Scientist: The target is acyloxyacyl hydrolase from Acidithiobacillaceae: MRYPFLSLCRPMLRSGSFIALSLLAPAAQAVQIMGNSAPYLSVGAGVFNLVGAVNAYGYNHTPAEINVEYQTGDKLYGIGFAWGLLANSDGGVDGYGGLYSNIALTPHWILTPLAALSGYRQGSSKDLGSTFLFRLELGLAYQLDNGSRVGLKIAHLSNGDLYARNPGENEVLLTYAFPLD

The starting minibinder is: DDELDELVDALDDVLEKLLEKAKKKGLGGAAQLYERFKNQDPFGMIIVRLVFIAFLATILEAADEDERRRR

Predicted complex (target, then binder):
């Protein structure tokens, strides 16, 4: 009985899952891929190597992280370019660049997927099995009247089994993004 | 546990349909790319699924819109 709290909250979790799925259904019918805009600069803070992942490689820390990401305003078929940097409190640093999109679920809620190539220097942070990694992100943010966006971002780093070891890591960040005129 | 398993199953159903649609449109490489990430930890696999679903939905909607304009 590893998760007794989750068992006791089962009816609430089922109701929460149904509500979450219901909120997604209208967005699927009205999803709009956003085109050209001002470029954005996003700043994020949160955690690297989120607790709960299987520790197969002897590292069991969840250091604090900061992230900065530039997102181009010019897009092709709703696909833009983004690049960014993260640094964590265990000295890990990752720089990445790749493709992103903005998907308007409503006039205010914006979903932002990203897929990128990255270079990682571990410092005293987690050994991820290689310097070269793939980065995947999914952000959900509320766009304010001034164009700024406040939200959450989840991310995943792994090397896609291109190397002998592929431990991977997951991130959760609070984000603030603002347009660059 | 049971709630997380149901979510994973639902994501897998959506992803399978999107990957099949992508294959029919000549984007079969998406399934091969997804397989590169499939053996991640449980939380990583949720993130991978969500990102692939979001990108596939974006690309396929753009392709469907382009086909409608050509008519």
């Amino acid at each position: 009985m590893r998760y007794p709290f989750l068992s006791l909250c089962r009816p609430m979790l089922r109701s929460g899952s149904f509500i979450a799925l219901s909120l997604l259904a209208p967005a699927a019918q009205a999803v709009q891929i956003m085109g050209n805009s001002a470029p954005y600069l996003s700043v994020g803070a949160g955690v690297f190597n989120l607790v709960g992942a299987v520790n197969a490689y002897g590292y069991n820390h969840t250091p604090a992280e900061i992230n900065v990401e530039y997102q181009t305003g010019d897009k092709l078929y709703g696909i833009g370019f983004a690049w960014g940097l993260l640094a964590n409190s265990d000295g890990g640093v990752d720089g990445y660049g790749g493709l992103y999109s903005n998907i308007a679920l409503t006039p205010h809620w914006i979903l932002t997927p990203l897929a990128a190539l990255s270079g990682y220097r571990q410092g005293s942070s987690k050994d991820l099995g290689s310097t070269f990694l793939f980065r995947l992100e999914l952000g959900l943010a509320y766009q304010l009247d001034n164009g700024s966006r406040v939200g959450l971002k989840i991310a995943h780093l792994s090397n896609g089994d291109l190397y002998a070891r592929n431990p991977g890591e997951n991130e959760v960040l609070l984000t603030y993004a603002f347009p660059l005129d | 546990d049971d709630e997380l398993d149901e979510l994973v199953d639902a994501l897998d159903d959506v992803l399978e349909k999107l990957l099949e649609k992508a294959k029919k449109k000549g984007l079969g490489g998406a399934a091969q790319l997804y397989e590169r990430f499939k053996n991640q930890d449980p939380f990583g696999m949720i993130i991978v699924r969500l990102v692939f679903i979001a990108f596939l939905a974006t690309i396929l909607e753009a392709a469907d819109e382009d086909e409608r304009r050509r008519r």

Colleague: Every structure and every change in binding here is a prediction, not a measurement.

Scientist: The first step is F37I. The binder's F37, in helix 2, rests against the target's F134 and L136. Tell me if the swap compromises binding.

Colleague: Yes, predicted binding is compromised, so F37 stays. The variant has no reliable placement on the target, but isoleucine may lack the ring's reach across those hydrophobic residues.

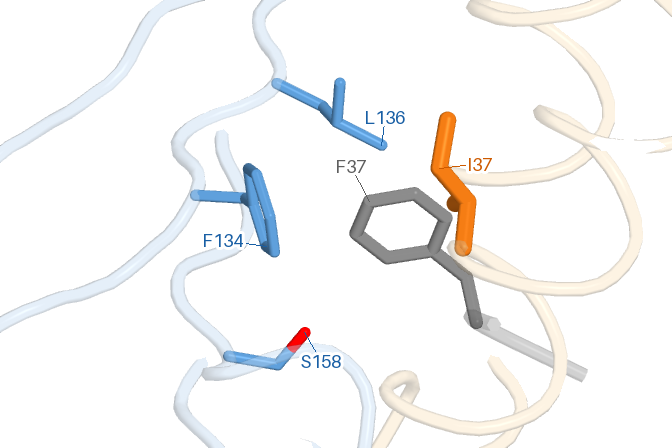
F37I overlaid on the earlier pose near target F134, L136 and S158, with the old side chain gray, the new one orange and target residues blue. Throughout, dashed lines are the polar contacts of just the one model drawn; the discussion ignores those that don't recur across predictions.

Scientist: Rate D2E+D41E+F43H. The binder's loop residue D41 hydrogen-bonds to target N170, which F43 in helix 3 also touches. D2 in helix 1 has no stable contact.

Colleague: Harmful, the prediction says, so none is kept. The new contacts are uncertain. A longer acid might misplace the hydrogen bond, or the more polar histidine might pack less well.

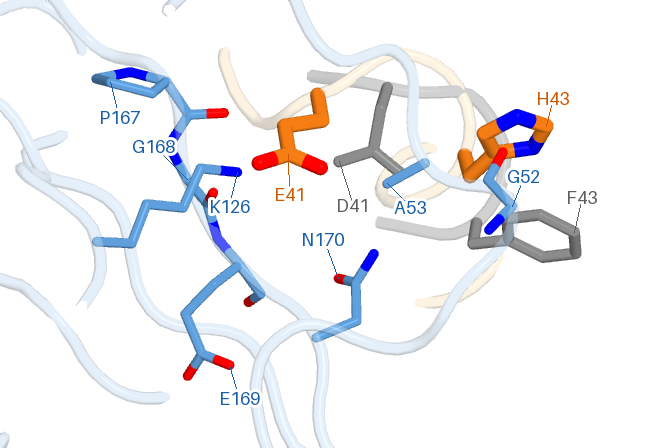
F43H and D41E overlaid on the earlier pose, near target K126, E169 and N170.

Scientist: What would you expect from Q40H+F43Q+F55L? The binder's loop residue Q40 hydrogen-bonds to target H156. In helix 3, F43 meets target N170, and F55 covers target Y100, P113, L114 and A115.

Colleague: Expect weaker binding, likely, so the start remains the working design. No clear binding arrangement emerges. Losing two aromatic rings could cost packing, though the loop swap may matter too.

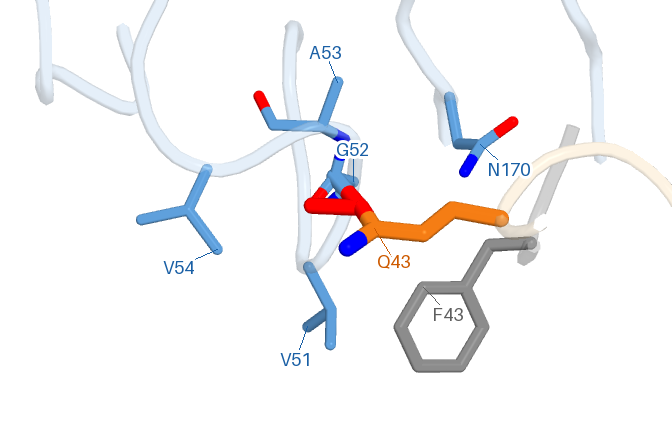
F43Q beside target V51, V54 and N170.

Scientist: Does D2E+E6K+F43E improve recognition of the target? Binder D2 and E6, in helix 1, make no lasting contact, while F43 lies against target N170.

Colleague: No, predicted recognition worsens, and the set is dropped. The geometry is unresolved, but a charge may be a poor substitute for a packed hydrophobic ring.

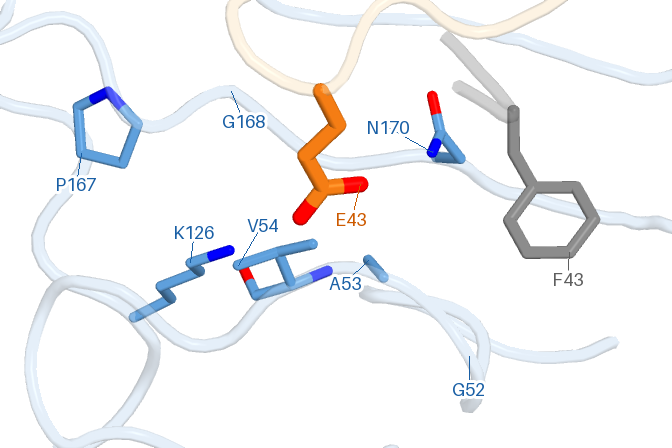
F43E overlaid on the earlier pose, near target V54, K126 and N170.

Scientist: Evaluate D2W+A54I against the working design. Binder A54, in helix 3, touches target P113, and D2 has no regular partner.

Colleague: It is predicted to underperform, so neither stays. Without a dependable pose, I can only suggest that branched isoleucine is too bulky beside that proline. The tryptophan could also contribute.

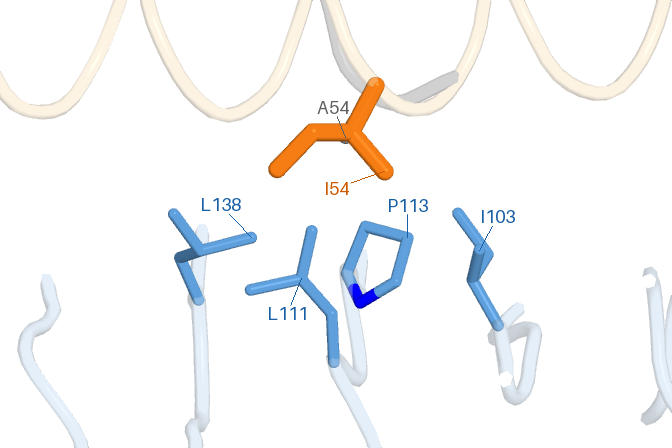
A54I overlaid on the earlier pose, among target I103, L111, P113 and L138.

Scientist: E3L+F43Q changes binder E3, in helix 1 without a steady contact, and the ring against target N170. Tell me if it compromises binding.

Colleague: Yes, modelled binding suffers, and both are left behind. The contacts can't be read with confidence. Another polar replacement for F43 hints that the ring matters, though it hasn't changed alone.

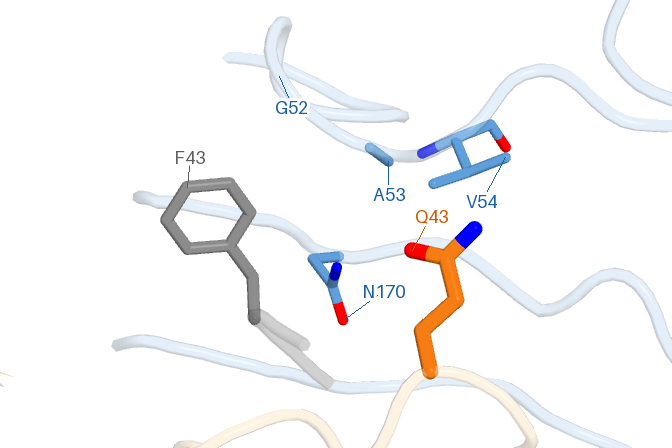
F43Q overlaid on the earlier pose, near target A53, V54 and N170.

Scientist: Rate F43L+A54S+F55Y. Along binder helix 3, the old residues meet target N170, P113 and the patch around Y100, respectively.

Colleague: Most likely harmful, as computed, so the working design stands. The variant's position is uncertain. Leucine offers less surface, and the new hydroxyls may be costly to bury, but the effects can't be separated.

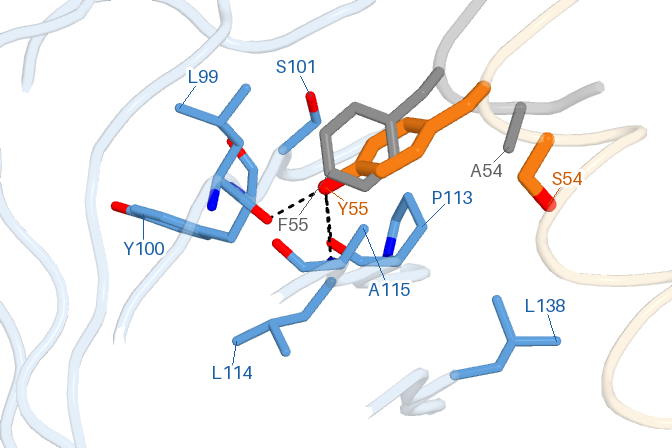
F55Y and A54S near target Y100, P113 and A115.

Scientist: What would you expect from D2G+R36E? Binder R36, in helix 2, leans on target G160, while D2 has no consistent contact.

Colleague: Expect weaker binding, so neither carries forward. There is no trustworthy pose, though glutamate might be repelled by the target's nearby D161.

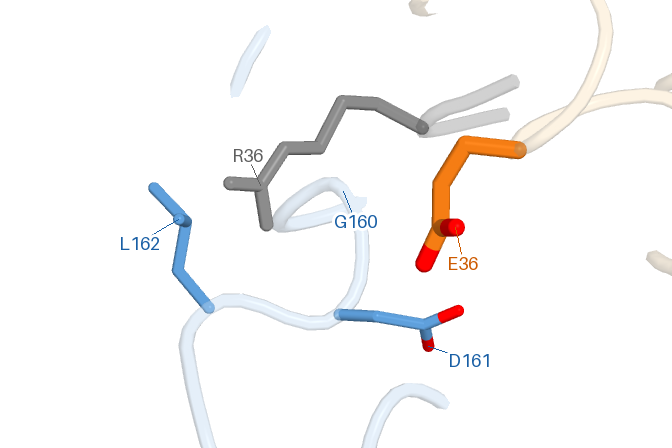
R36E overlaid on the earlier pose, beside target G160, D161 and L162.

Scientist: Does D2N+E6H+I47W improve recognition? Of these binder residues, only I47 in helix 3 steadily engages the target, at I154, A155, H156 and N170.

Colleague: No, recognition is predicted to worsen, and the swaps are discarded. The fit is undetermined, but tryptophan may be too large to lie against those strands.

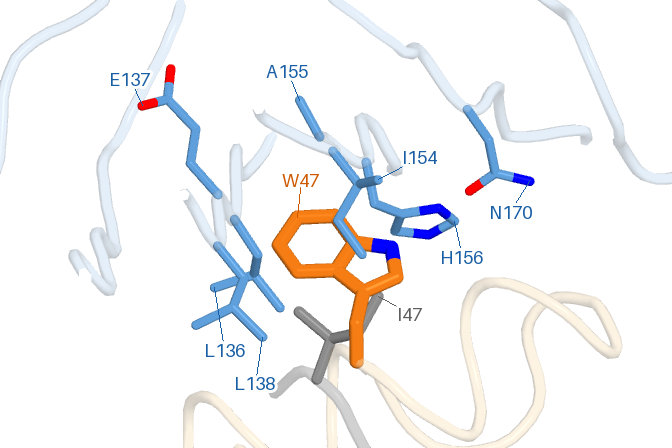
I47W among target L136, I154, A155, H156 and N170.

Scientist: Evaluate Q40H+G44L. Binder Q40 hydrogen-bonds to target H156, and G44 in helix 3 just grazes target H156 and N170.

Colleague: It is expected to fall short of the working design, which stays. No convincing complex emerges. Histidine may lose the hydrogen bond, or leucine may crowd a spot where glycine allows a close approach.

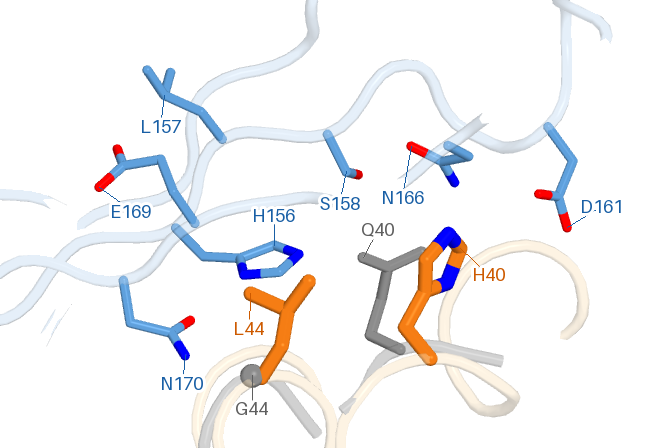
Q40H+G44L overlaid on the earlier pose, near target H156, S158 and N170.

Scientist: Tell me if E3L+I47F+T58V compromises binding. Binder I47 sits on the target strand around A155, T58 in helix 3 touches target I33, and E3 has no stable partner.

Colleague: It does in the prediction, so the set goes. The new contacts are unclear. As with tryptophan, an aromatic ring may fit position 47 poorly, although neither step isolates it.

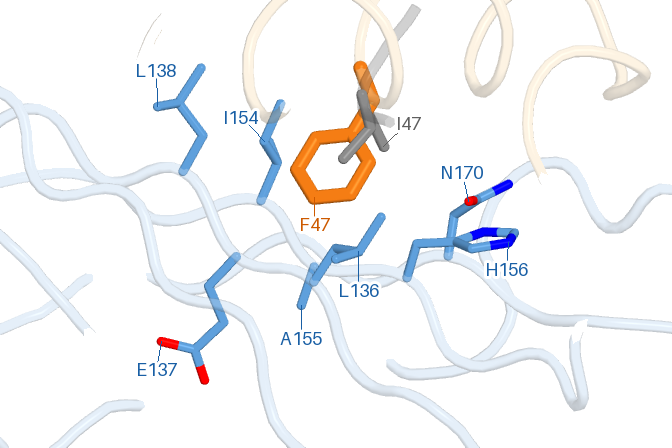
I47F near target L138, I154, A155 and H156.

Scientist: Rate V51M. The binder's V51, in helix 3, nestles against target L136 and E137.

Colleague: Harmful, by the prediction, so valine stays. I have no firm pose to inspect, but a compact side chain probably suits this spot better than long, flexible methionine.

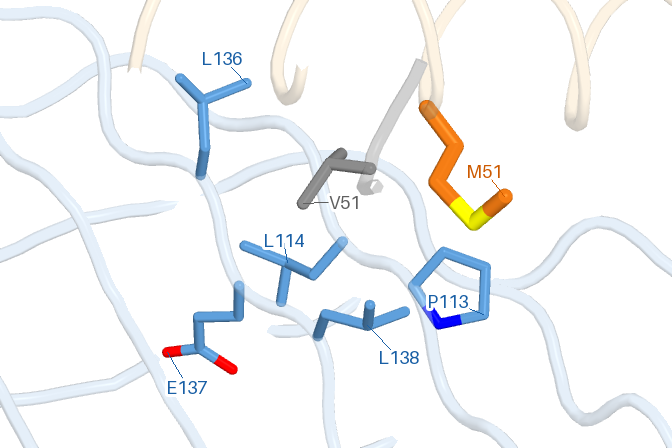
Binder V51M near target P113, L136, E137 and L138.

Scientist: What would you expect from R36M+A54S? Binder R36 touches target G160, and A54 touches target P113.

Colleague: Expect much stronger binding. This becomes the working design. M36 keeps target G160 and adds F134 and L162, while S54 still meets P113. Uncharged methionine plausibly suits that hydrophobic patch better than arginine, though neither swap can take sole credit.

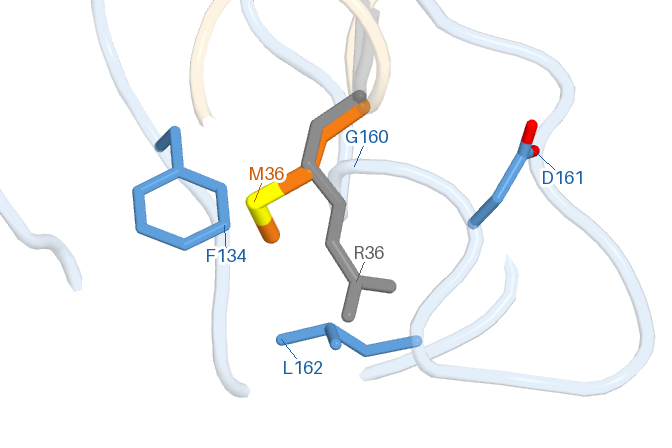
R36M beside target F134, G160, D161 and L162.

Scientist: Does Q40E improve recognition? In the new working design, binder Q40 simply rests against target H156.

Colleague: Yes, predicted recognition improves, and the swap is kept. E40 hydrogen-bonds to target H156, S158 and N166. A carboxylate accepts hydrogen bonds well, which apparently outweighs the like charge of target D161 nearby. The binder also shifts: F37 gains target S158 and G160, I47 trades target N170 for L136, and V48 leaves target H156.

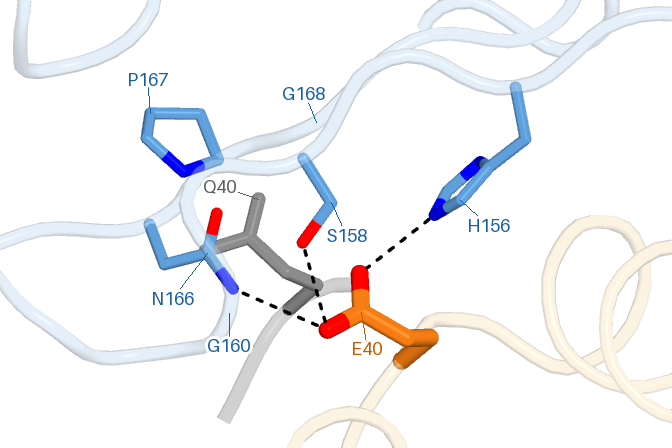
Q40E among target H156, S158 and N166.

Scientist: Evaluate D41H, which replaces the binder's loop aspartate that hydrogen-bonds to target N170.

Colleague: It is predicted to underperform by a wide margin, so D41 stays. H41 touches target V54 and loses the hydrogen bond. The pose moves, parting binder M36, F37 and F43 from target G160, S158 and N170, respectively, although I47 regains target N170 and E61 reaches target I33. The aspartate's bond probably helps anchor the loop.

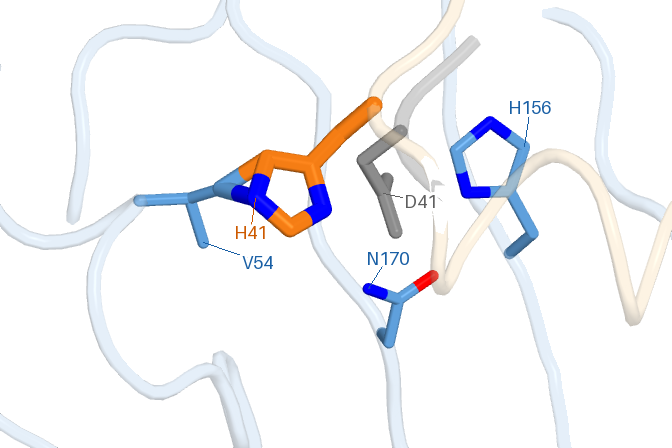
D41H near target V54, H156 and N170.

Scientist: Tell me if E6K+T58V+E61N compromises binding. Binder T58 now touches target I33 and I79. Neither E6 nor E61, in helix 3, holds a steady contact.

Colleague: It doesn't; it strengthens predicted binding, and all three join the working design. V58 keeps those partners and adds target S101 and I103, N61 meets target I33, and K6 has no lasting contact. A shift separates binder M36 from target G160 and F55 from target I79. Trading threonine's hydroxyl for a methyl plausibly suits this isoleucine-rich patch. Still, T58V also appears in an earlier losing set, so its own share is unknown.

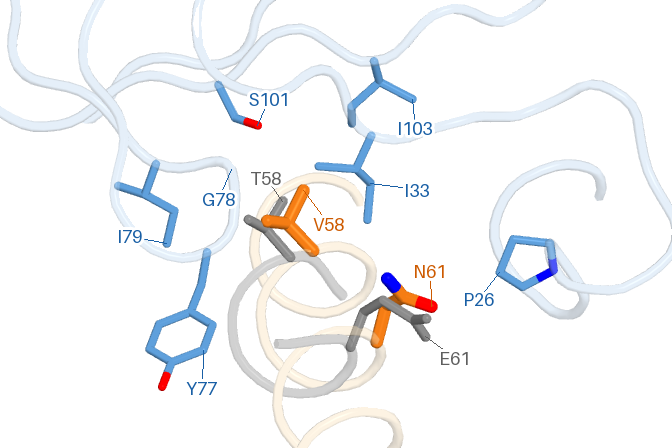
T58V and E61N near target I33, I79, S101 and I103.

Scientist: Rate E16Q+L18K+K25Y. All sit in binder helix 1, without stable target contacts.

Colleague: Harmful, as modelled, so they are dropped. The new residues don't engage the target either. Elsewhere, binder F37 loses target S158, I47 trades target L136 for N170, and E40 is no longer close to target D161. These contacts don't clearly explain the loss. Lysine in place of L18 might disturb the binder's own packing.

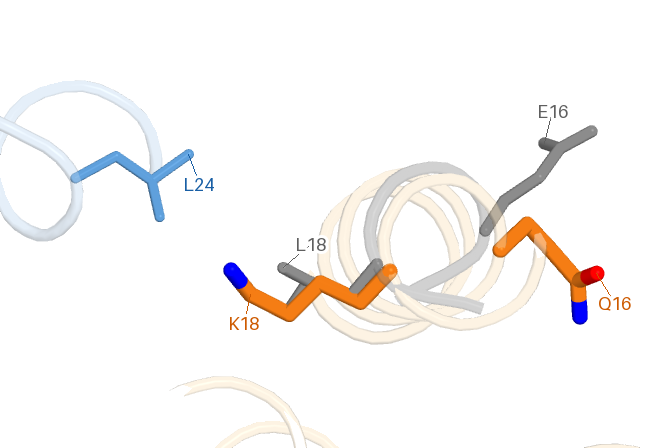
L18K and E16Q with target L24.

Scientist: Which design is best overall?

Colleague: The one carrying E6K+R36M+Q40E+A54S+T58V+E61N, with a confidently modelled interface and far better predicted binding than the start: DDELDKLVDALDDVLEKLLEKAKKKGLGGAAQLYEMFKNEDPFGMIIVRLVFISFLAVILNAADEDERRRR

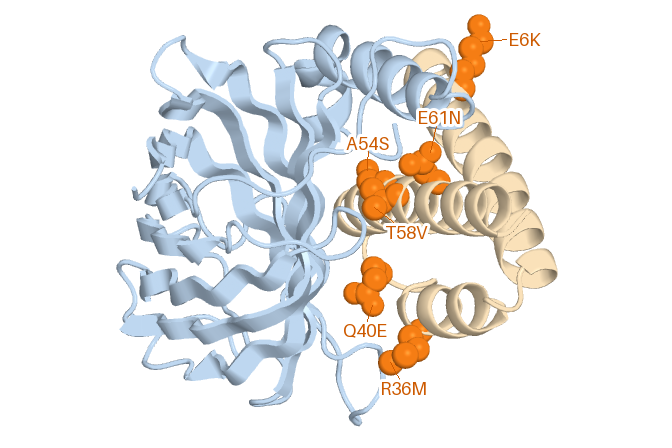
The whole final complex, with the target pale blue, the binder pale orange and side chains that differ from the start as orange spheres.

Scientist: So what does this target want from a binder?

Colleague: The predictions favor hydrophobic packing around a hydrogen-bonding loop. Single swaps support glutamate at binder position 40, facing target H156, S158 and N166, and aspartate at 41, facing target N170. They also favor phenylalanine over isoleucine at 37, by target F134, and compact valine over methionine at 51, by target L136.

Combined swaps give less certain support for methionine at 36 against target F134 and L162, isoleucine at 47 against target I154 to H156, and a small residue at 54 by target P113. They also point to phenylalanine at 43, against target V51 and N170, and at 55, around target Y100, with valine at 58 and asparagine at 61 near target I33.

The predictions argue most strongly against histidine at binder position 41. More tentatively, they disfavor an acid at 36, histidine at 40, polar residues at 43, aromatic rings at 47 and added bulk at 44 or 54.